Client: The target is the ribosome biogenesis GTP-binding protein YihA/YsxC from Bacillota: MKVITSALEAMAVDPAQYPKEELPEIAFAGRSNVGKSTLINTFCQRKKLAYTSSTPGKTRTVNFYGVEAEWADTRHRFRLVDLPGYGYAKVARHAQDDWAKSINTYLEERKGLLEVILLCDLRHAPTAQDVQMMEWIRAQGYRGLVIATKADKLPTTKVLAQRNAMAKALAVSKEDVYPYAGSVATKSFGIEEIRALFCTLLS

The starting binder is: SKEKIVKEVIRKEIKKQLKKIKDPKKLKKAKRVYRNSKTSNASQAYYNFRSFLKYNIGKKKAKAFEKLIDKVKKELEKQ

The two are predicted to dock like this:
């Protein structure tokens, strides 16, 4: 896959603000600051297309990124969707309820949604929230694909062991955990495997 | 193979549930589970359907499904 163009299409707090053209969509879920913005920027070969607040729990929008890419001699149009990051248990109760409602509304409204991919930091064991989110993704009927972020922060010799441990903790196949290095300023690690996965999902 | 047999038992159980569901939103989710199970391995199909049952139908149904698959796996290991 070669990315041709990309743009932020919408930052939506409710369905009225969702893009109206029906396109295939792949959504990302994860804790705040897990590296969703870095993944989107690296995937699209952009530096400032997506950004994330450094303050946990402040991002409440569903962000839609339109992408045009080429593979198999054909141009394809689709969206990357950045769901609001789920925060730590300290966030105010009504903020957590609004956040869950926003995610549920997106999942119910989008006919073109193909997959919800969970991002987890490869350096750490999945949290109880990560496990609950994976169960909820699967309960919606999605496969339980994982992008394991920040793999460049581990010694190369430990990446496989951490991948296997993450797969066990989330009750997913090892082959469904994709290690990824999240720096836009350095050579991406694992992004070509993720682009190849997306070609399969969008076909 | 043993994995193919387990996967087909899981797909059969999903299909049974499709026939019972009347709620359109739950039916849409169940159809997605069934469609994805065609290209999933047995483990992925198992967890998808178990999670679907737990959150959309009931914990008792999810537990019954777990026990069914455990029994099927034990019978296959005797061969």
């Amino acid at each position: 896959m070669k990315v041709i163009t990309s743009a932020l299409e919408a930052m939506a707090v409710d369905p009225a603000q969702y893009p109206k053209e029906e396109l295939p969509e792949i959504a990302f879920a994860g804790r705040s600051n897990v590296g969703k913005s870095t993944l989107i920027n690296t995937f699209c070969q952009r530096k400032k297309l997506a950004y994330t607040s450094s303050t946990p729990g402040k991002t409440r929008t569903v962000n839609f990124y339109g992408v045009e890419a080429e593979w198999a001699d054909t141009r394809h149009r689709f969206r990357l969707v950045d769901l609001p990051g789920y925060g730590y248990a300290k966030v105010a109760r009504h903020a957590q309820d609004d956040w869950a409602k926003s995610i549920n509304t997106y999942l119910e409204e989008r006919k073109g949604l193909l997959e919800v991919i969970l991002l987890c930091d490869l350096r750490h064991a999945p949290t109880a929230q990560d496990v609950q989110m994976m169960e909820w993704i699967r309960a919606q009927g999605y496969r339980g694909l994982v992008i394991a972020t920040k793999a460049d922060k581990l010694p190369t010799t430990k990446v496989l062991a951490q991948r296997n441990a993450m797969a066990k903790a989330l009750a997913v196949s090892k082959e469904d955990v994709y290690p990824y290095a999240g720096s836009v300023a350095t050579k991406s690690f694992g992004i070509e495997e993720i682009r190849a996965l997306f070609c399969t999902l969008l076909s | 193979s043993k994995e193919k047999i387990v996967k087909e038992v899981i797909r059969k159980e999903i299909k049974k549930q499709l026939k019972k569901i009347k709620d359109p939103k739950k039916l849409k989710k169940a159809k997605r589970v069934y469609r994805n199970s065609k290209t999933s391995n047995a483990s992925q199909a198992y967890y998808n359907f178990r999670s679907f049952l737990k959150y959309n139908i009931g914990k008792k149904k999810a537990k019954a499904f777990e026990k069914l698959i455990d029994k099927v796996k034990k019978e296959l290991e005797k061969q």

Consultant: Every structure here, and every gain, loss or lack of effect, is a computational estimate rather than a measurement.

Client: The first step is Q44->D, in the binder's third helix. What happens?

Consultant: Predicted binding is improved. Q44 hydrogen-bonds to target D176, whereas D44 forms a salt bridge with target R138, and binder N48 gains a hydrogen bond to that same arginine. These gains probably outweigh placing a negative charge near D176. This design becomes the template, the best so far and the basis for further changes.

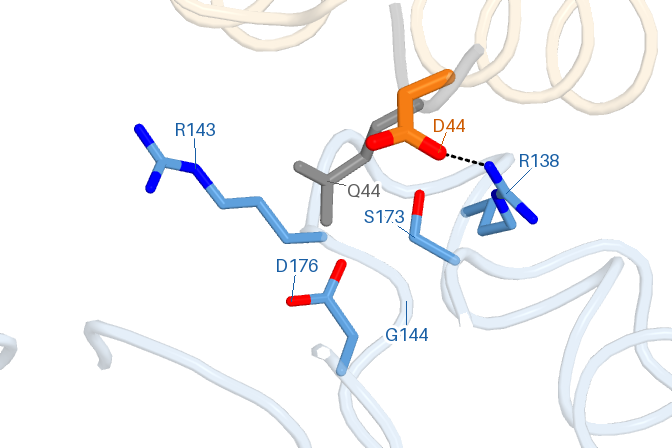
Q44->D near target R138, R143 and D176, with the old side chain gray, the new one orange and target residues blue. Dashes in these pictures mark polar contacts in a single prediction; only those that persist from model to model count as bonds in the text.

Client: What about Y47->Q, one turn along that helix?

Consultant: Predicted binding is essentially unchanged, so Y47 stays. The tyrosine rests against target A171; glutamine keeps that contact and also meets target R138. An aromatic ring seems dispensable here.

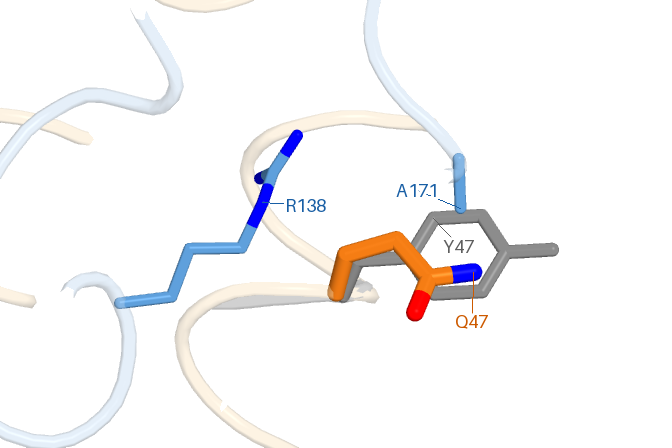
Y47->Q beside target R138 and A171.

Client: And N48->E, next door?

Consultant: That reduces predicted binding. N48 both touches and hydrogen-bonds to target R138, while glutamate only touches it. No salt bridge appears, so the new charge may pay the cost of shedding water without compensation. The template keeps N48.

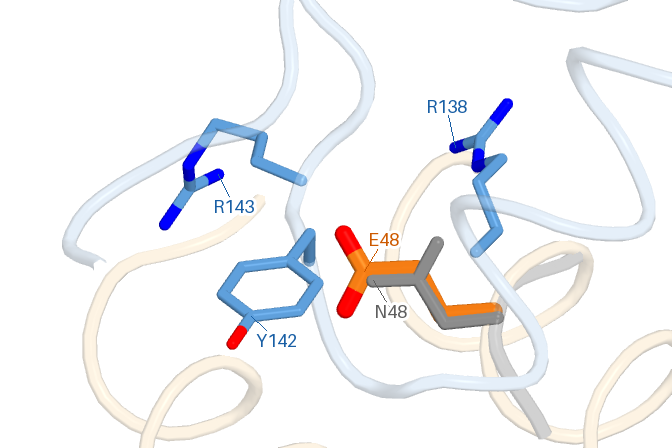
N48->E with target R138, Y142 and R143.

Client: How does Y55->I fare, farther along helix 3?

Consultant: It leaves predicted binding about the same and is not kept. Isoleucine loses tyrosine's hydrogen bond to target E135 but still lies against E135, W136 and A139, and binder F52 gains contact with A139. Nonpolar packing may make up for the missing bond.

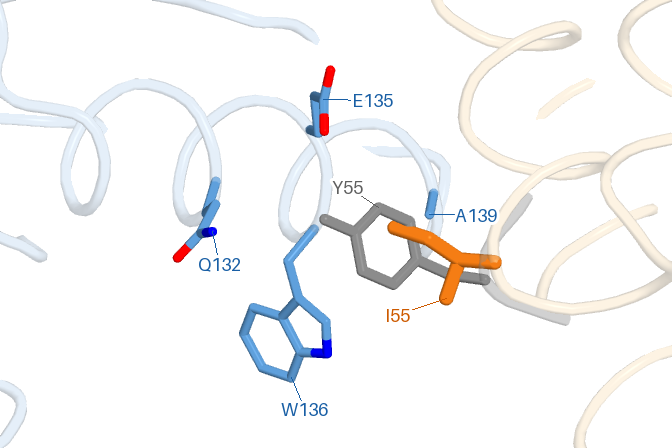
Y55->I alongside target E135, W136 and A139.

Client: In helix 2, what does R32->Y do?

Consultant: Predicted binding is sharply reduced, and R32 stays. The arginine hydrogen-bonds to the backbone of target Q140 and lies along the loop residues G141 and Y142. With tyrosine, the binder cannot be placed reliably. A rigid ring may fit this loop poorly, but there are no dependable new contacts to confirm that.

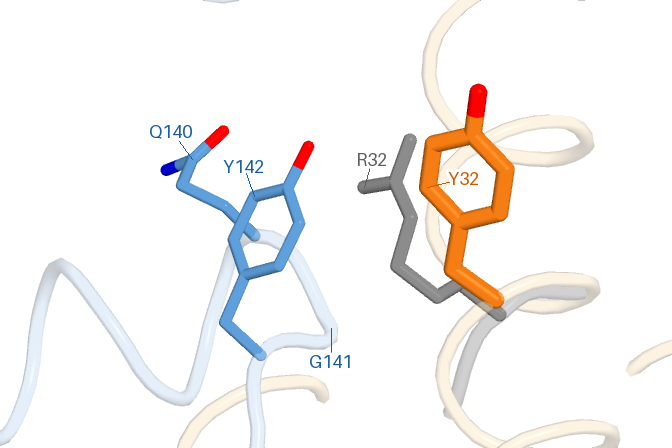
R32->Y near target Q140, G141 and Y142.

Client: Back in helix 3, what comes of Y47->R?

Consultant: A large reduction in predicted binding, so the template stands. Arginine keeps the contact with target A171 and even adds a hydrogen bond to its backbone. However, binder D44 loses its salt bridge to target R138, and N48 its hydrogen bond there. Another positive charge plausibly unsettles the network around R138.

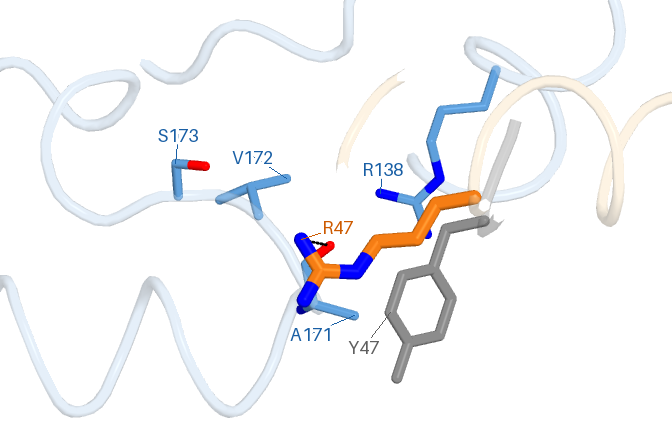
Y47->R with target R138, A171 and S173.

Client: What about S51->D, in the same helix?

Consultant: This improves predicted binding. Serine touches target E135, R138 and A139; aspartate retains those contacts and adds a salt bridge to R138, despite the nearby negative E135. Binder D44 gives up its own bridge, while N48 switches to bonding with the backbones of target R138 and Y142. Position 51 may be the better place from which to pair with that arginine. D51 joins the template.

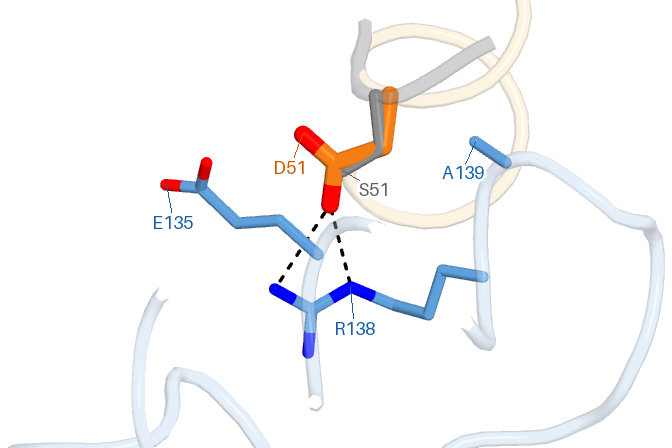
S51->D beside target E135, R138 and A139.

Client: On that template, how does Y47->T do?

Consultant: Predicted binding is greatly reduced. Tyrosine now spans target R138 and A171, but threonine reaches only R138, and binder R50 loses a salt bridge to target E135. Since glutamine is tolerated in the earlier step, the trouble may be threonine's short, branched shape, which also suits helices less well. Y47 remains.

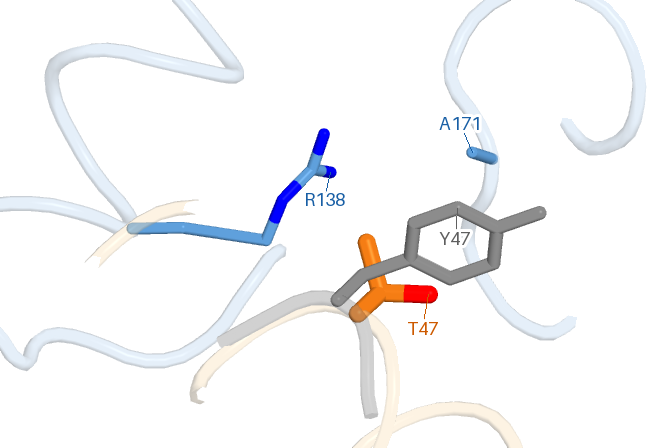
Y47->T near target R138 and A171.

Client: And D51->M?

Consultant: It reduces predicted binding substantially, so D51 stays. Methionine touches the same target residues but cannot form the salt bridge with R138. Binder N48's bonds to the target backbone and R50's bridge to target E135 also disappear. D44 and N48 recover their earlier bonds to R138, apparently without making up the loss.

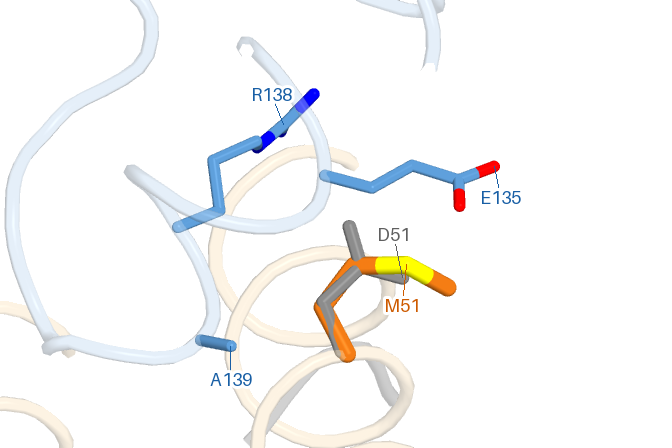
D51->M with target E135, R138 and A139.

Client: What does R32->K do in helix 2?

Consultant: Predicted binding holds about steady, and the template keeps R32. Lysine still touches target G141, though it loses the Q140 backbone bond and the Y142 contact. Set beside the tyrosine result, this suggests that a flexible, positive side chain matters more than those particular contacts.

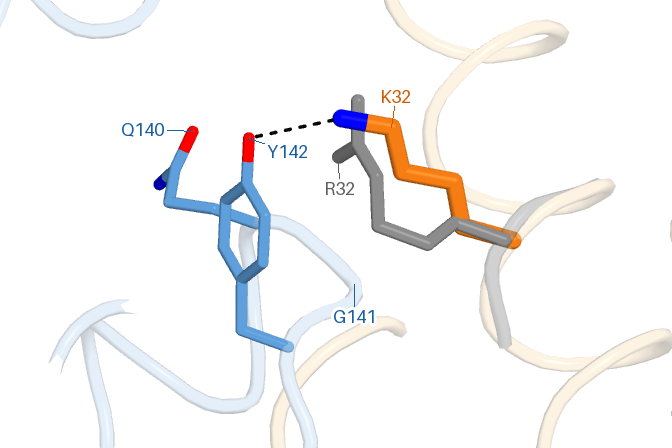
R32->K alongside target Q140, G141 and Y142.

Client: How about K54->Y, in helix 3?

Consultant: Here predicted binding is reduced. Lysine forms a salt bridge with target E135, while tyrosine finds no lasting partner. The lost charge pair is the likely cause, and K54 is retained.

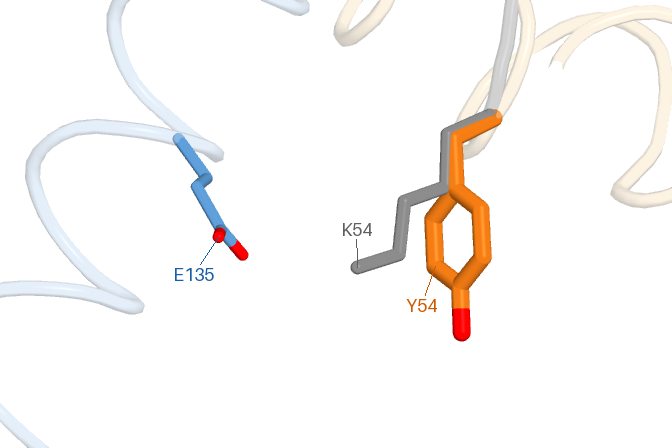
K54->Y near target E135.

Client: What follows from N48->M, in the same helix?

Consultant: An improvement in predicted binding, and M48 enters the template. Asparagine's hydrogen bonds to the backbones of target R138 and Y142 give way to methionine packing against R138, Y142 and R143. A flexible, uncharged chain may suit the ring and the arginines' hydrocarbon stems, which would also fit glutamate's poorer showing.

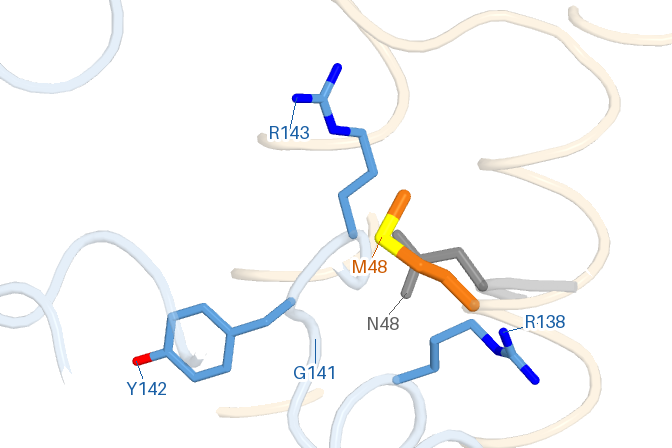
N48->M among target R138, Y142 and R143.

Client: And F52->E, one turn on?

Consultant: Predicted binding is severely reduced, so F52 stays. Phenylalanine only grazes target A139, yet the glutamate variant has no trustworthy bound arrangement. Direct contacts do not explain this. The ring may support the binder's own fold, or a charge may be unwelcome there.

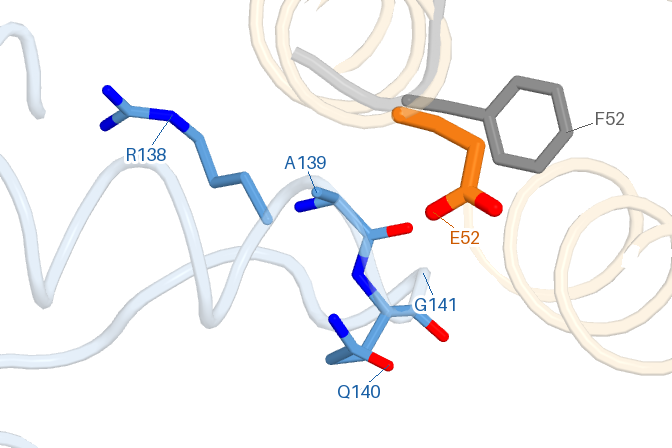
F52->E laid onto the template's pose, with target R138, A139, Q140 and G141.

Client: What happens with D51->G?

Consultant: The change strongly reduces predicted binding and is dropped. Glycine loses the salt bridge to target R138 and nearly all of aspartate's packing, merely brushing A139. Binder D44 regains its bridge to R138, but D44 and M48 both lose contact with target R143. As with methionine, the missing carboxylate probably matters, and glycine may also loosen the helix.

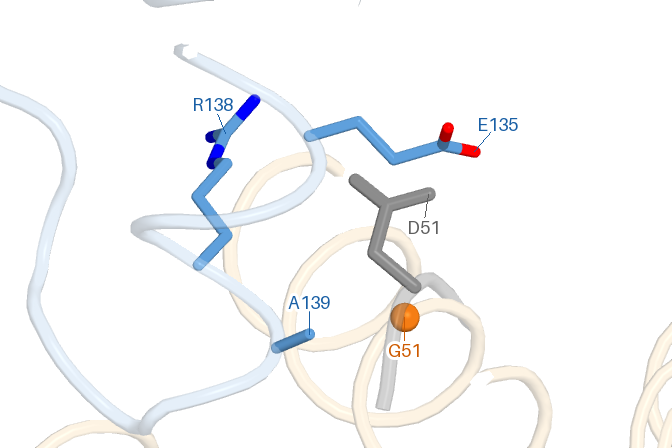
D51->G beside target E135, R138 and A139.

Client: What about N41->Q, in a binder loop?

Consultant: There is no appreciable change in predicted binding. Asparagine scarcely reaches target S173, while the longer glutamine hydrogen-bonds to it. That bond may be worth little more than the bonds to water it replaces. N41 stays.

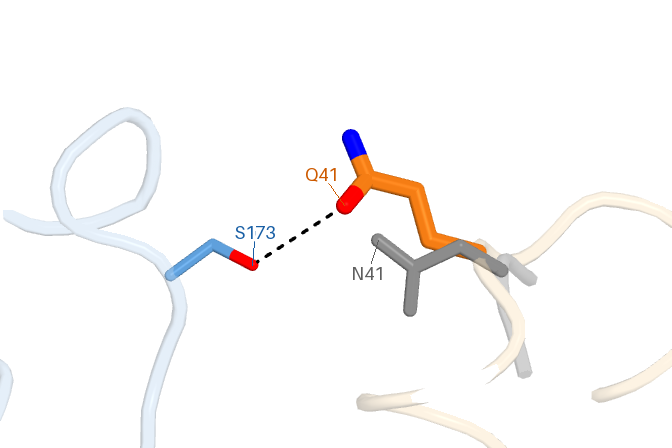
N41->Q near target S173.

Client: And V33->A, in helix 2?

Consultant: Predicted binding is effectively unchanged, so V33 remains. Either side chain makes only glancing contact with target G141. Binder M48 shifts from target R138 and R143 toward G141, with no evident net cost.

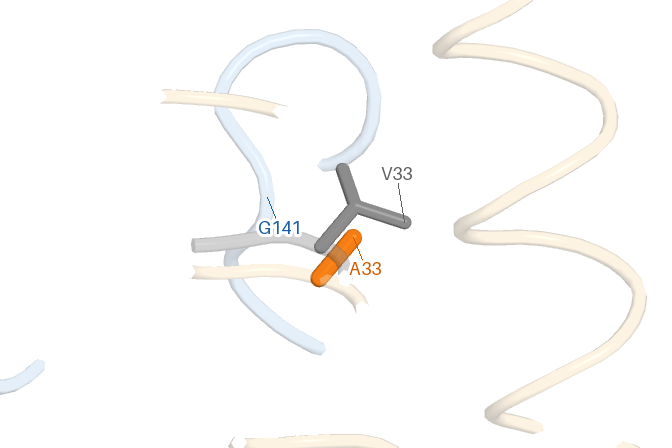
V33->A beside target G141.

Client: Which design is best overall?

Consultant: The template carrying Q44->D, S51->D and N48->M. Its predicted binding is greatly improved over the start, and its interface is modelled with confidence: SKEKIVKEVIRKEIKKQLKKIKDPKKLKKAKRVYRNSKTSNASDAYYMFRDFLKYNIGKKKAKAFEKLIDKVKKELEKQ

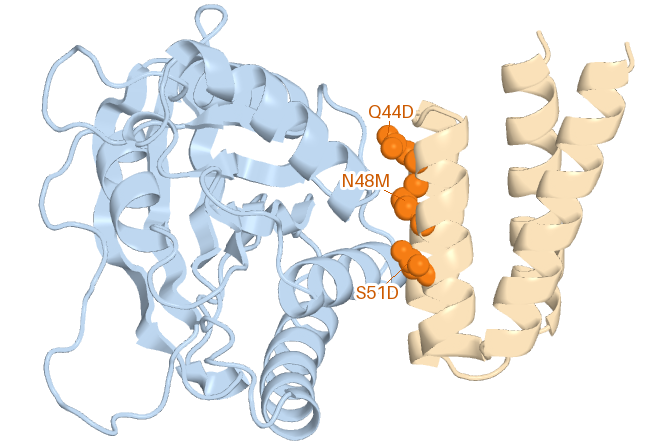
The whole final complex, target pale blue and binder pale orange, with side chains that differ from the start as orange spheres.

Client: So what does this target want from a binder?

Consultant: The predictions favor a third helix organized around target R138 and E135. That means aspartate at binder position 51 to pair with R138, aspartate at 44 beside target R143, and flexible, nonpolar methionine at 48. Position 47 suits an uncharged side chain long enough to reach target A171. Positive R50 and K54 pair with E135, while tyrosine or isoleucine at 55 supplies packing.

From helix 2, they favor arginine or lysine at 32 against target G141. Binder K25 also pairs with target E108, and K29, N36 and N56 hydrogen-bond along target A139 to G141, though no step tests them.

The predictions argue against tyrosine at 32 or 54, arginine or threonine at 47, glutamate at 48 or in place of F52, and removing the carboxylate at 51. An added hydrogen bond alone does not ensure better predicted binding, especially when the network around R138 suffers.